Engineer: An exposed histidine sits among hydrophobic and charged side chains on a helix of our target, cytochrome C from Sulfuricurvum. The binder is an antibody Fv, numbered sequentially along each chain.

The target sequence is MKKALASLALGVFLAGSLNAAEKADPRLELMKEMRTMMDAMEQIQRGGLYSSGDEMKQGVKKLQGTLKSLESEDVKAILPKDQVYAYKFAQKTAHMLRLYSDDLIASVEAGRMDNALDDYTQLLKQCMSCHIRIRNW

The starting design is VH: QVQLQQPGAELVKPGASVKLSCKASGYTFDGITIHWVKQRPGRGLEWIGRIILADGHTKYNEKFKSKATLTVDKPSSTAYMQLSSLTSEDSAVYYCARLDYIDGYYRLYWGQGTTVTVSS VL: QAVVTQESALTTSPGETVTLTCRSSTGAVTTDHYPNWVQEKPDHLFTGLIGGTSKRLPGVPARFSGSLIGNKAALTITGAQTEDEAIYFCALLYYNALVFGGGTKLTVL

Here is the predicted structure of the unmutated complex.
Amino acid sequence: MKKALASLALGVFLAGSLNAAEKADPRLELMKEMRTMMDAMEQIQRGGLYSSGDEMKQGVKKLQGTLKSLESEDVKAILPKDQVYAYKFAQKTAHMLRLYSDDLIASVEAGRMDNALDDYTQLLKQCMSCHIRIRNW
Amino acid sequence: QVQLQQPGAELVKPGASVKLSCKASGYTFDGITIHWVKQRPGRGLEWIGRIILADGHTKYNEKFKSKATLTVDKPSSTAYMQLSSLTSEDSAVYYCARLDYIDGYYRLYWGQGTTVTVSS
Amino acid sequence: QAVVTQESALTTSPGETVTLTCRSSTGAVTTDHYPNWVQEKPDHLFTGLIGGTSKRLPGVPARFSGSLIGNKAALTITGAQTEDEAIYFCALLYYNALVFGGGTKLTVL
């Protein structure tokens, strides 16, 4: 939006900043998703520590909102190199995050906070496992 | 295609245990869960529990928590359910079902069921 | 615990359109319950038909369709055939737990 106006004024509209804005950098999209996932994990933890099941569930919903891009073949656009193994591993990790986050909601709704702690621990393990594997590329 | 192979029948005595197998083929490892379901005439279908094939993590229906134990042998892609302390109430058809999450949708693929008969 | 309710029996005729429904005691059935429909034929032969509300599994005839109607999941058979005589179960997913309806016996006369 911002750059479309500048492009109109200078005749660079067709080649300039509008084209750059339409092709978002995959690395920037990954960083955005990772920041949102971090915020979600912090919200779940904060909810647990403050005895707020509603806050925990809100954090889970936020986390689940970030999983769609990692669960599709479009995940190749947001991963570093090794496309064959990296994207398959990311897809598996995203699906495991969905499974355990659904378990976490069920645990919270059943009033079983010890189970919710176990579920959160599994979420964190999935996050760390993926970071360890991807960062050694 | 996805296929789940179960033995057709098991005849067992009261008080004994039985271990039912469910061998999966034609699947990926992406978040696959194996669910176990009990069917008795007039009682409909009852969910027993599920196991995550990738890491063996389980969840049970509380009704079955002391009756059923779910395990997996990942190299052979085989899930197992052990039923303990068998009584006539355990006579039923037991299904395994694979729950796939593909393109944002959960879909169930069923085994052919194992008929367990607990002799009186 | 959620209770999932289906018609106990329905009768239709070849060529007719019939709709089976699936209701939840917890409220409206939504896409987040991922309604699944399963056909049981004699000798406990289970065949998945529909997953995720409306997606036909491979090999399932096009006359089977799934939807949400009102607060219920629905399985519609458009142009029922005699081989469609079977018991149909719906399954709803509640955070990795499955809850089944009691099954609808469909008779095709």

Analyst: That histidine is target H95. All structures and outcomes here are computed, with each effect judged from a modelled interface rather than measured. Each variant is compared with the template, the best design so far.

Engineer: What does heavy-chain Y106N do in CDR-H3?

Analyst: It is a predicted loss. The tyrosine lies against target H95, while the variant has no reliable pose. Asparagine probably offers too little surface to replace the ring.

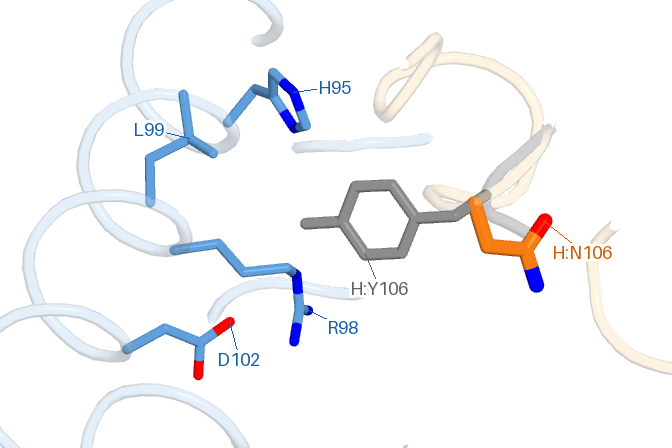
Heavy-chain Y106N is overlaid on the template's pose near target H95, R98, L99 and D102, with the old side chain gray, the new one orange and target residues blue. In every panel, a dashed line is a polar contact in that particular model; the text goes by what most predictions agree on, which may be fewer bonds.

Engineer: And heavy-chain D55S, in CDR-H2?

Analyst: The modelled interaction gets weaker. Aspartate hydrogen-bonds to target Y100, and serine may be too short to do so, though the variant's placement is uncertain.

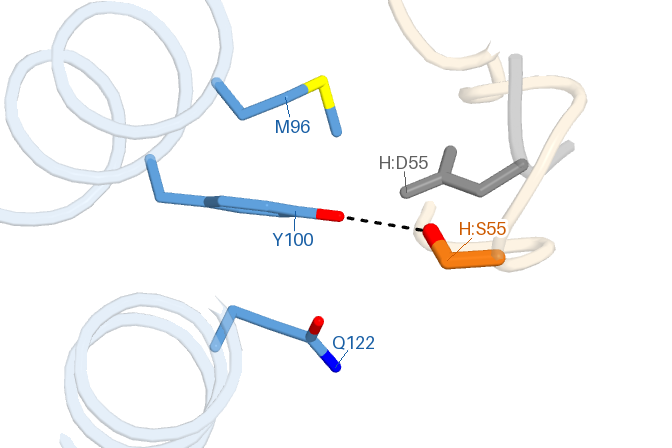
Heavy-chain D55S is shown with target M96, Y100 and Q122.

Engineer: How does heavy-chain K59Y fare in the same loop?

Analyst: It is a predicted gain and becomes the template. Lysine's salt bridge to target D103 gives way to a ring resting on target D103 and A106. Light-chain N96 also settles against target D103, losing its hydrogen bond to the target L99 backbone. Since heavy-chain R50 already pairs with that aspartate, added surface may be worth more than a second positive charge.

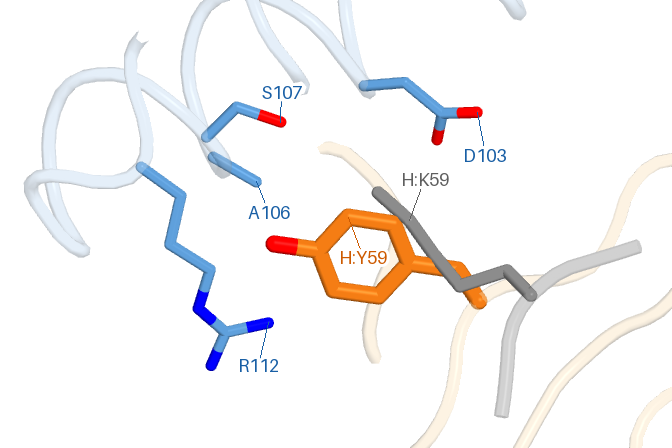
Heavy-chain K59Y is shown with target D103, A106, S107 and R112.

Engineer: What about heavy-chain D30K/Y106D?

Analyst: The modelled interface deteriorates sharply, leaving no dependable pose. In the template, heavy-chain D30 in CDR-H1 touches target K92, and heavy-chain Y106 grazes target R98, L99 and D102. Either replacement could bring like charges together, but their effects cannot be separated.

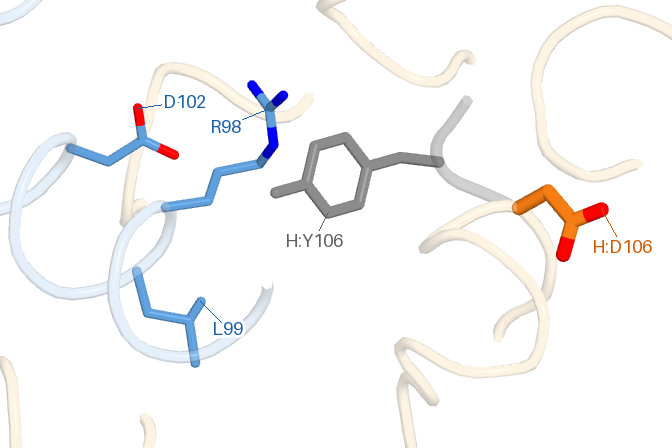
Heavy-chain Y106D is shown with target R98, L99 and D102.

Engineer: What follows from heavy-chain Y101F, in CDR-H3?

Analyst: It is predicted to be tolerated, with no clear benefit, so the template stays. The ring still meets target H95 and R98, but loses the hydrogen bond to R98 and the contact with target E71. Heavy-chain D30 gains a salt bridge to target K92. The hydroxyl appears dispensable.

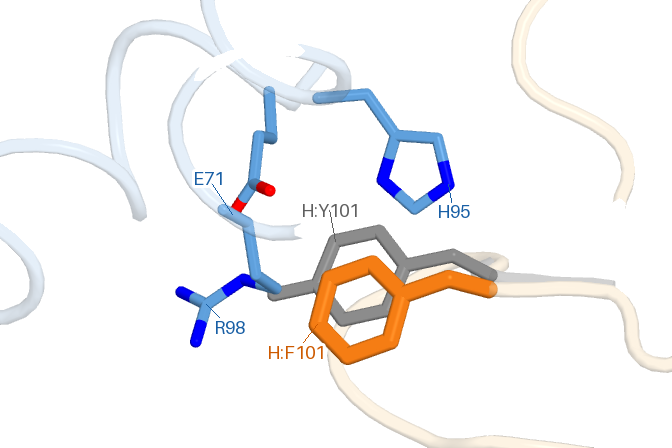
Heavy-chain Y101F is shown with target E71, H95 and R98.

Engineer: How about heavy-chain R50H/light-chain N96K?

Analyst: That is a large predicted loss. Both original residues engage target D103, the arginine in CDR-H2 by a salt bridge and the asparagine in CDR-L3 by a hydrogen bond. The variant cannot be placed reliably. Histidine is shorter and mostly neutral, and lysine may fit poorly, but neither is tested alone.

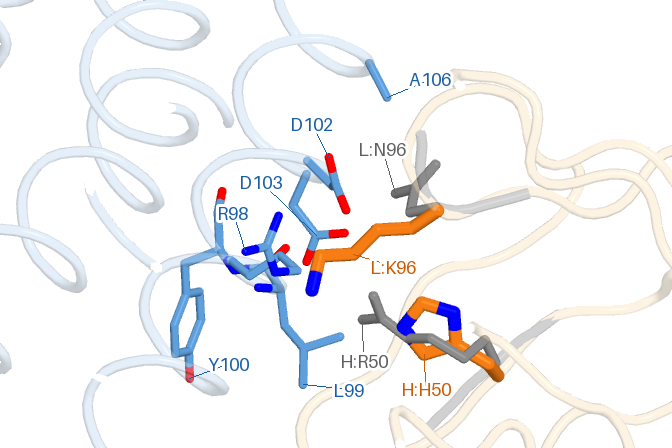
Heavy-chain R50H/light-chain N96K is overlaid on the template's pose near target L99, Y100, D102 and D103.

Engineer: And heavy-chain T33N/light-chain N96M?

Analyst: The pair is expected to hurt. Threonine in CDR-H1 rests on target L99, which the new asparagine only brushes. Methionine meets target D102 and A106 instead of hydrogen-bonding to D103. The pose shifts: heavy-chain H57 reaches target N115 and D118, but heavy-chain I52 leaves target M96 and L99, and heavy-chain D55 loses its bond to target Y100. The new contacts apparently fail to compensate.

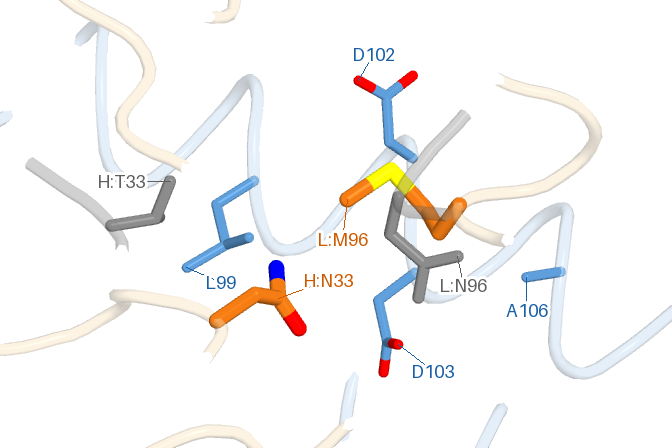
Heavy-chain T33N/light-chain N96M is shown with target L99, D102, D103 and A106.

Engineer: What happens with heavy-chain A54E/D55W in CDR-H2?

Analyst: The modelled interaction gets weaker. Glutamate forms a salt bridge to target K92, which alanine hardly reaches. Tryptophan keeps a hydrogen bond to target Y100 and covers both it and M96. Heavy-chain I52 loses target M96, but otherwise the contacts do little to explain the decline.

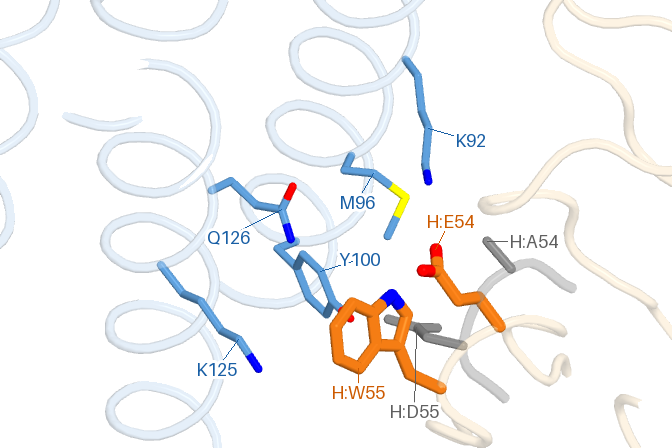
Heavy-chain A54E/D55W is shown with target K92, M96 and Y100.

Engineer: What does heavy-chain R50E do?

Analyst: It is predicted to be damaging. The salt bridge to target D103 disappears, and the antibody adopts a different pose, with glutamate pairing with target R27. Repulsion from target D103 plausibly disfavors the original arrangement.

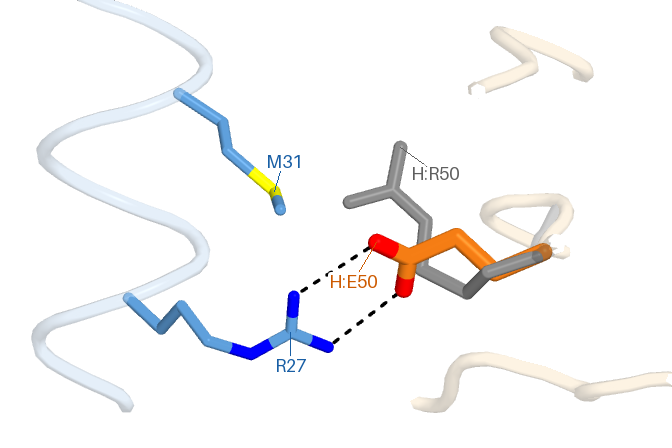
Heavy-chain R50E is shown near target R27 and M31, with the old binder overlaid on the new pose.

Engineer: And heavy-chain G31Y/D55Y?

Analyst: The prediction is essentially unchanged, and the template stays. In CDR-H1, heavy-chain Y31 covers target K92, H95 and M96, where glycine makes little contact. Heavy-chain Y55 touches target M96 and hydrogen-bonds to K92 instead of Y100. The added packing may simply offset the lost bond.

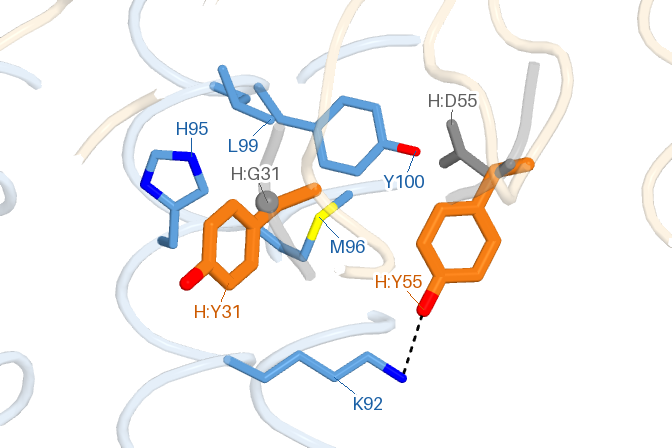
Heavy-chain G31Y/D55Y is shown with target K92, H95, M96 and Y100.

Engineer: How does heavy-chain H57Y fare in CDR-H2?

Analyst: The modelled interface improves, making this the template. Like histidine, tyrosine lies against target Y100, but it also reaches target Q122 and hydrogen-bonds to the side chain and backbone of target D119. Heavy-chain Y59 gains similar bonds to target S107. The longer, hydroxyl-tipped side chain seems suited to bridging two helices.

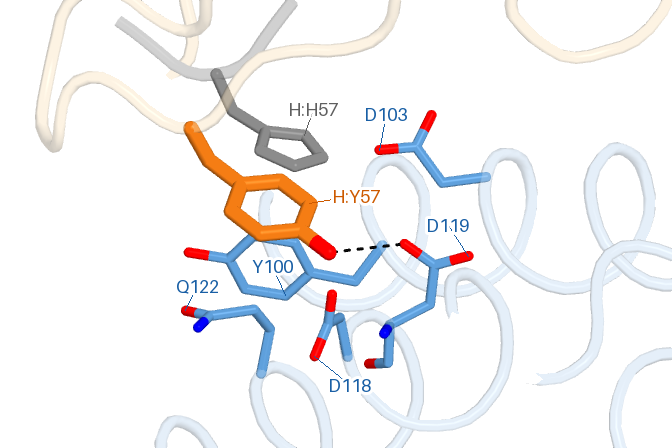
Heavy-chain H57Y is shown with target Y100, D119 and Q122.

Engineer: What about heavy-chain I52T, in that loop too?

Analyst: It is predicted to be neutral and is not kept. Isoleucine spans target M96, L99 and Y100, while threonine retains only M96. Heavy-chain G31 also loses a backbone hydrogen bond to target H95. Heavy-chain R50 now contacts target L99, perhaps making up for the smaller side chain.

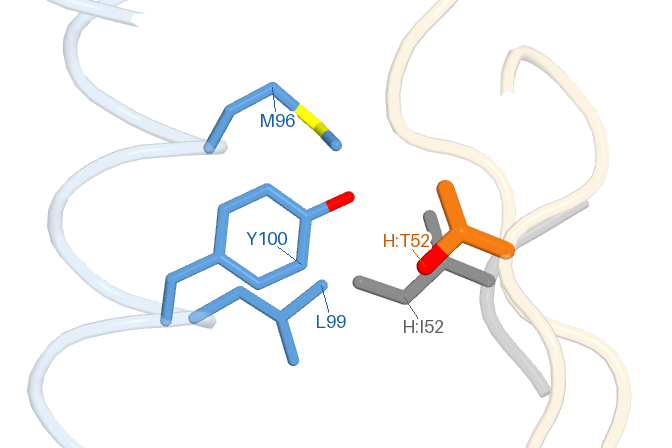
Heavy-chain I52T is shown with target M96, L99 and Y100.

Engineer: What comes of heavy-chain A54G/Y101W?

Analyst: Together they are predicted to be advantageous, and both enter the template. Position 54 has no stable target contact before or after. Tryptophan meets target E71, H95 and R98 as tyrosine does, without this template's hydrogen bond to E71. The contacts leave the gain unexplained, though a broader ring or a more flexible loop could contribute.

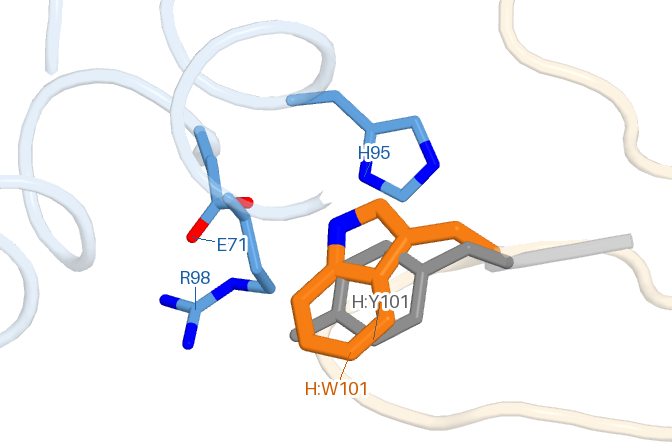
Heavy-chain Y101W is shown with target E71, H95 and R98.

Engineer: And heavy-chain F29L/G31D, in CDR-H1?

Analyst: The pair is expected to help and is carried forward. Leucine gives up phenylalanine's contact with target K92. Where glycine offers a backbone hydrogen bond to target H95, aspartate hydrogen-bonds to it and nestles against target K92, H95 and M96. Heavy-chain Y106 also gains a bond to target H95. An acid plausibly suits this lysine and histidine patch, though neither replacement is isolated.

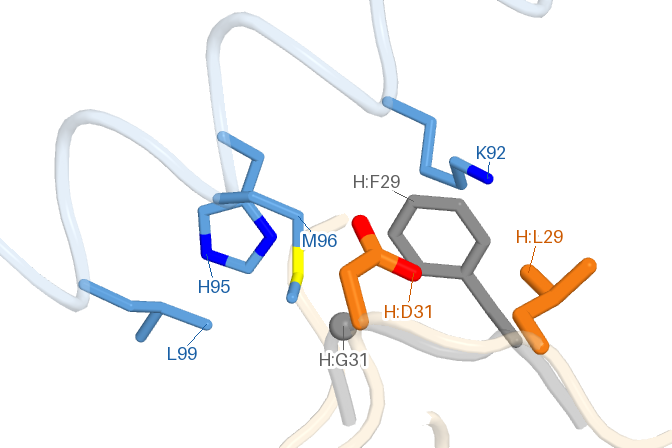
Heavy-chain F29L/G31D is shown with target K92, H95 and M96.

Engineer: What does heavy-chain D31Q/light-chain Y95N do?

Analyst: The modelled interaction gets far weaker, and no pose is trustworthy. The variant removes both the acid beside target H95 and the CDR-L3 ring lying on target D102 and I105. Either could account for the drop.

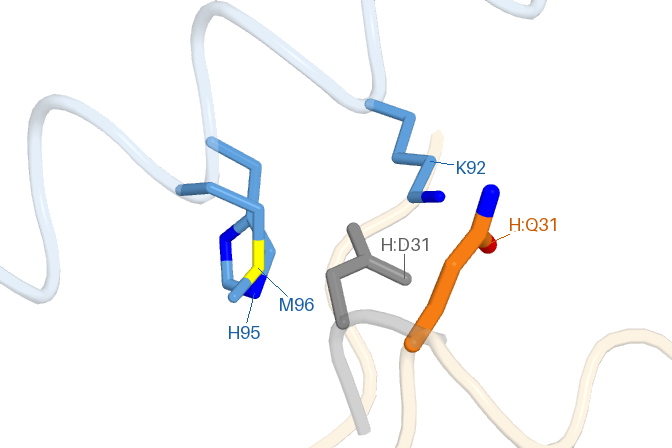
Heavy-chain D31Q is shown with target K92, H95 and M96.

Engineer: Which design comes out best overall?

Analyst: The one carrying heavy-chain F29L/G31D/A54G/H57Y/K59Y/Y101W, with the light chain unchanged. It shows a large predicted gain over the start and a confidently modelled interface.

Its sequence is VH: QVQLQQPGAELVKPGASVKLSCKASGYTLDDITIHWVKQRPGRGLEWIGRIILGDGYTYYNEKFKSKATLTVDKPSSTAYMQLSSLTSEDSAVYYCARLDWIDGYYRLYWGQGTTVTVSS VL: QAVVTQESALTTSPGETVTLTCRSSTGAVTTDHYPNWVQEKPDHLFTGLIGGTSKRLPGVPARFSGSLIGNKAALTITGAQTEDEAIYFCALLYYNALVFGGGTKLTVL

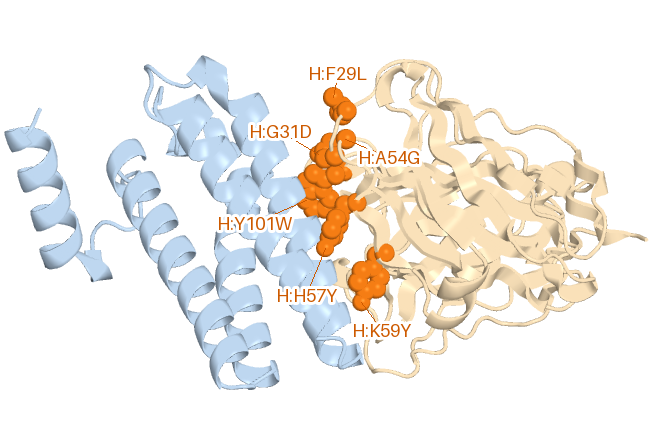
The final complex shows the target in pale blue, the binder in pale orange and side chains differing from the start as orange spheres.

Engineer: So what does this target want from a binder?

Analyst: The predictions favor surrounding target H95 with aromatics at heavy-chain 101 and 106, with acids at heavy-chain 30 and 31 near target K92. Heavy-chain T33 and I52 cover the hydrophobic patch around target L99, though threonine is tolerated at 52, and heavy-chain D55 hydrogen-bonds to target Y100. Tyrosines at heavy-chain 57 and 59 add packing and hydrogen bonds, reaching target D119 and S107 respectively. Target D103 is served by heavy-chain R50 and light-chain N96, while light-chain Y95 covers target D102 and I105.

The predictions disfavor an acid at heavy-chain 50, serine at heavy-chain 55 and small polar residues at heavy-chain 106. Paired replacements also suggest caution in changing light-chain Y95 or N96, although neither is tested alone.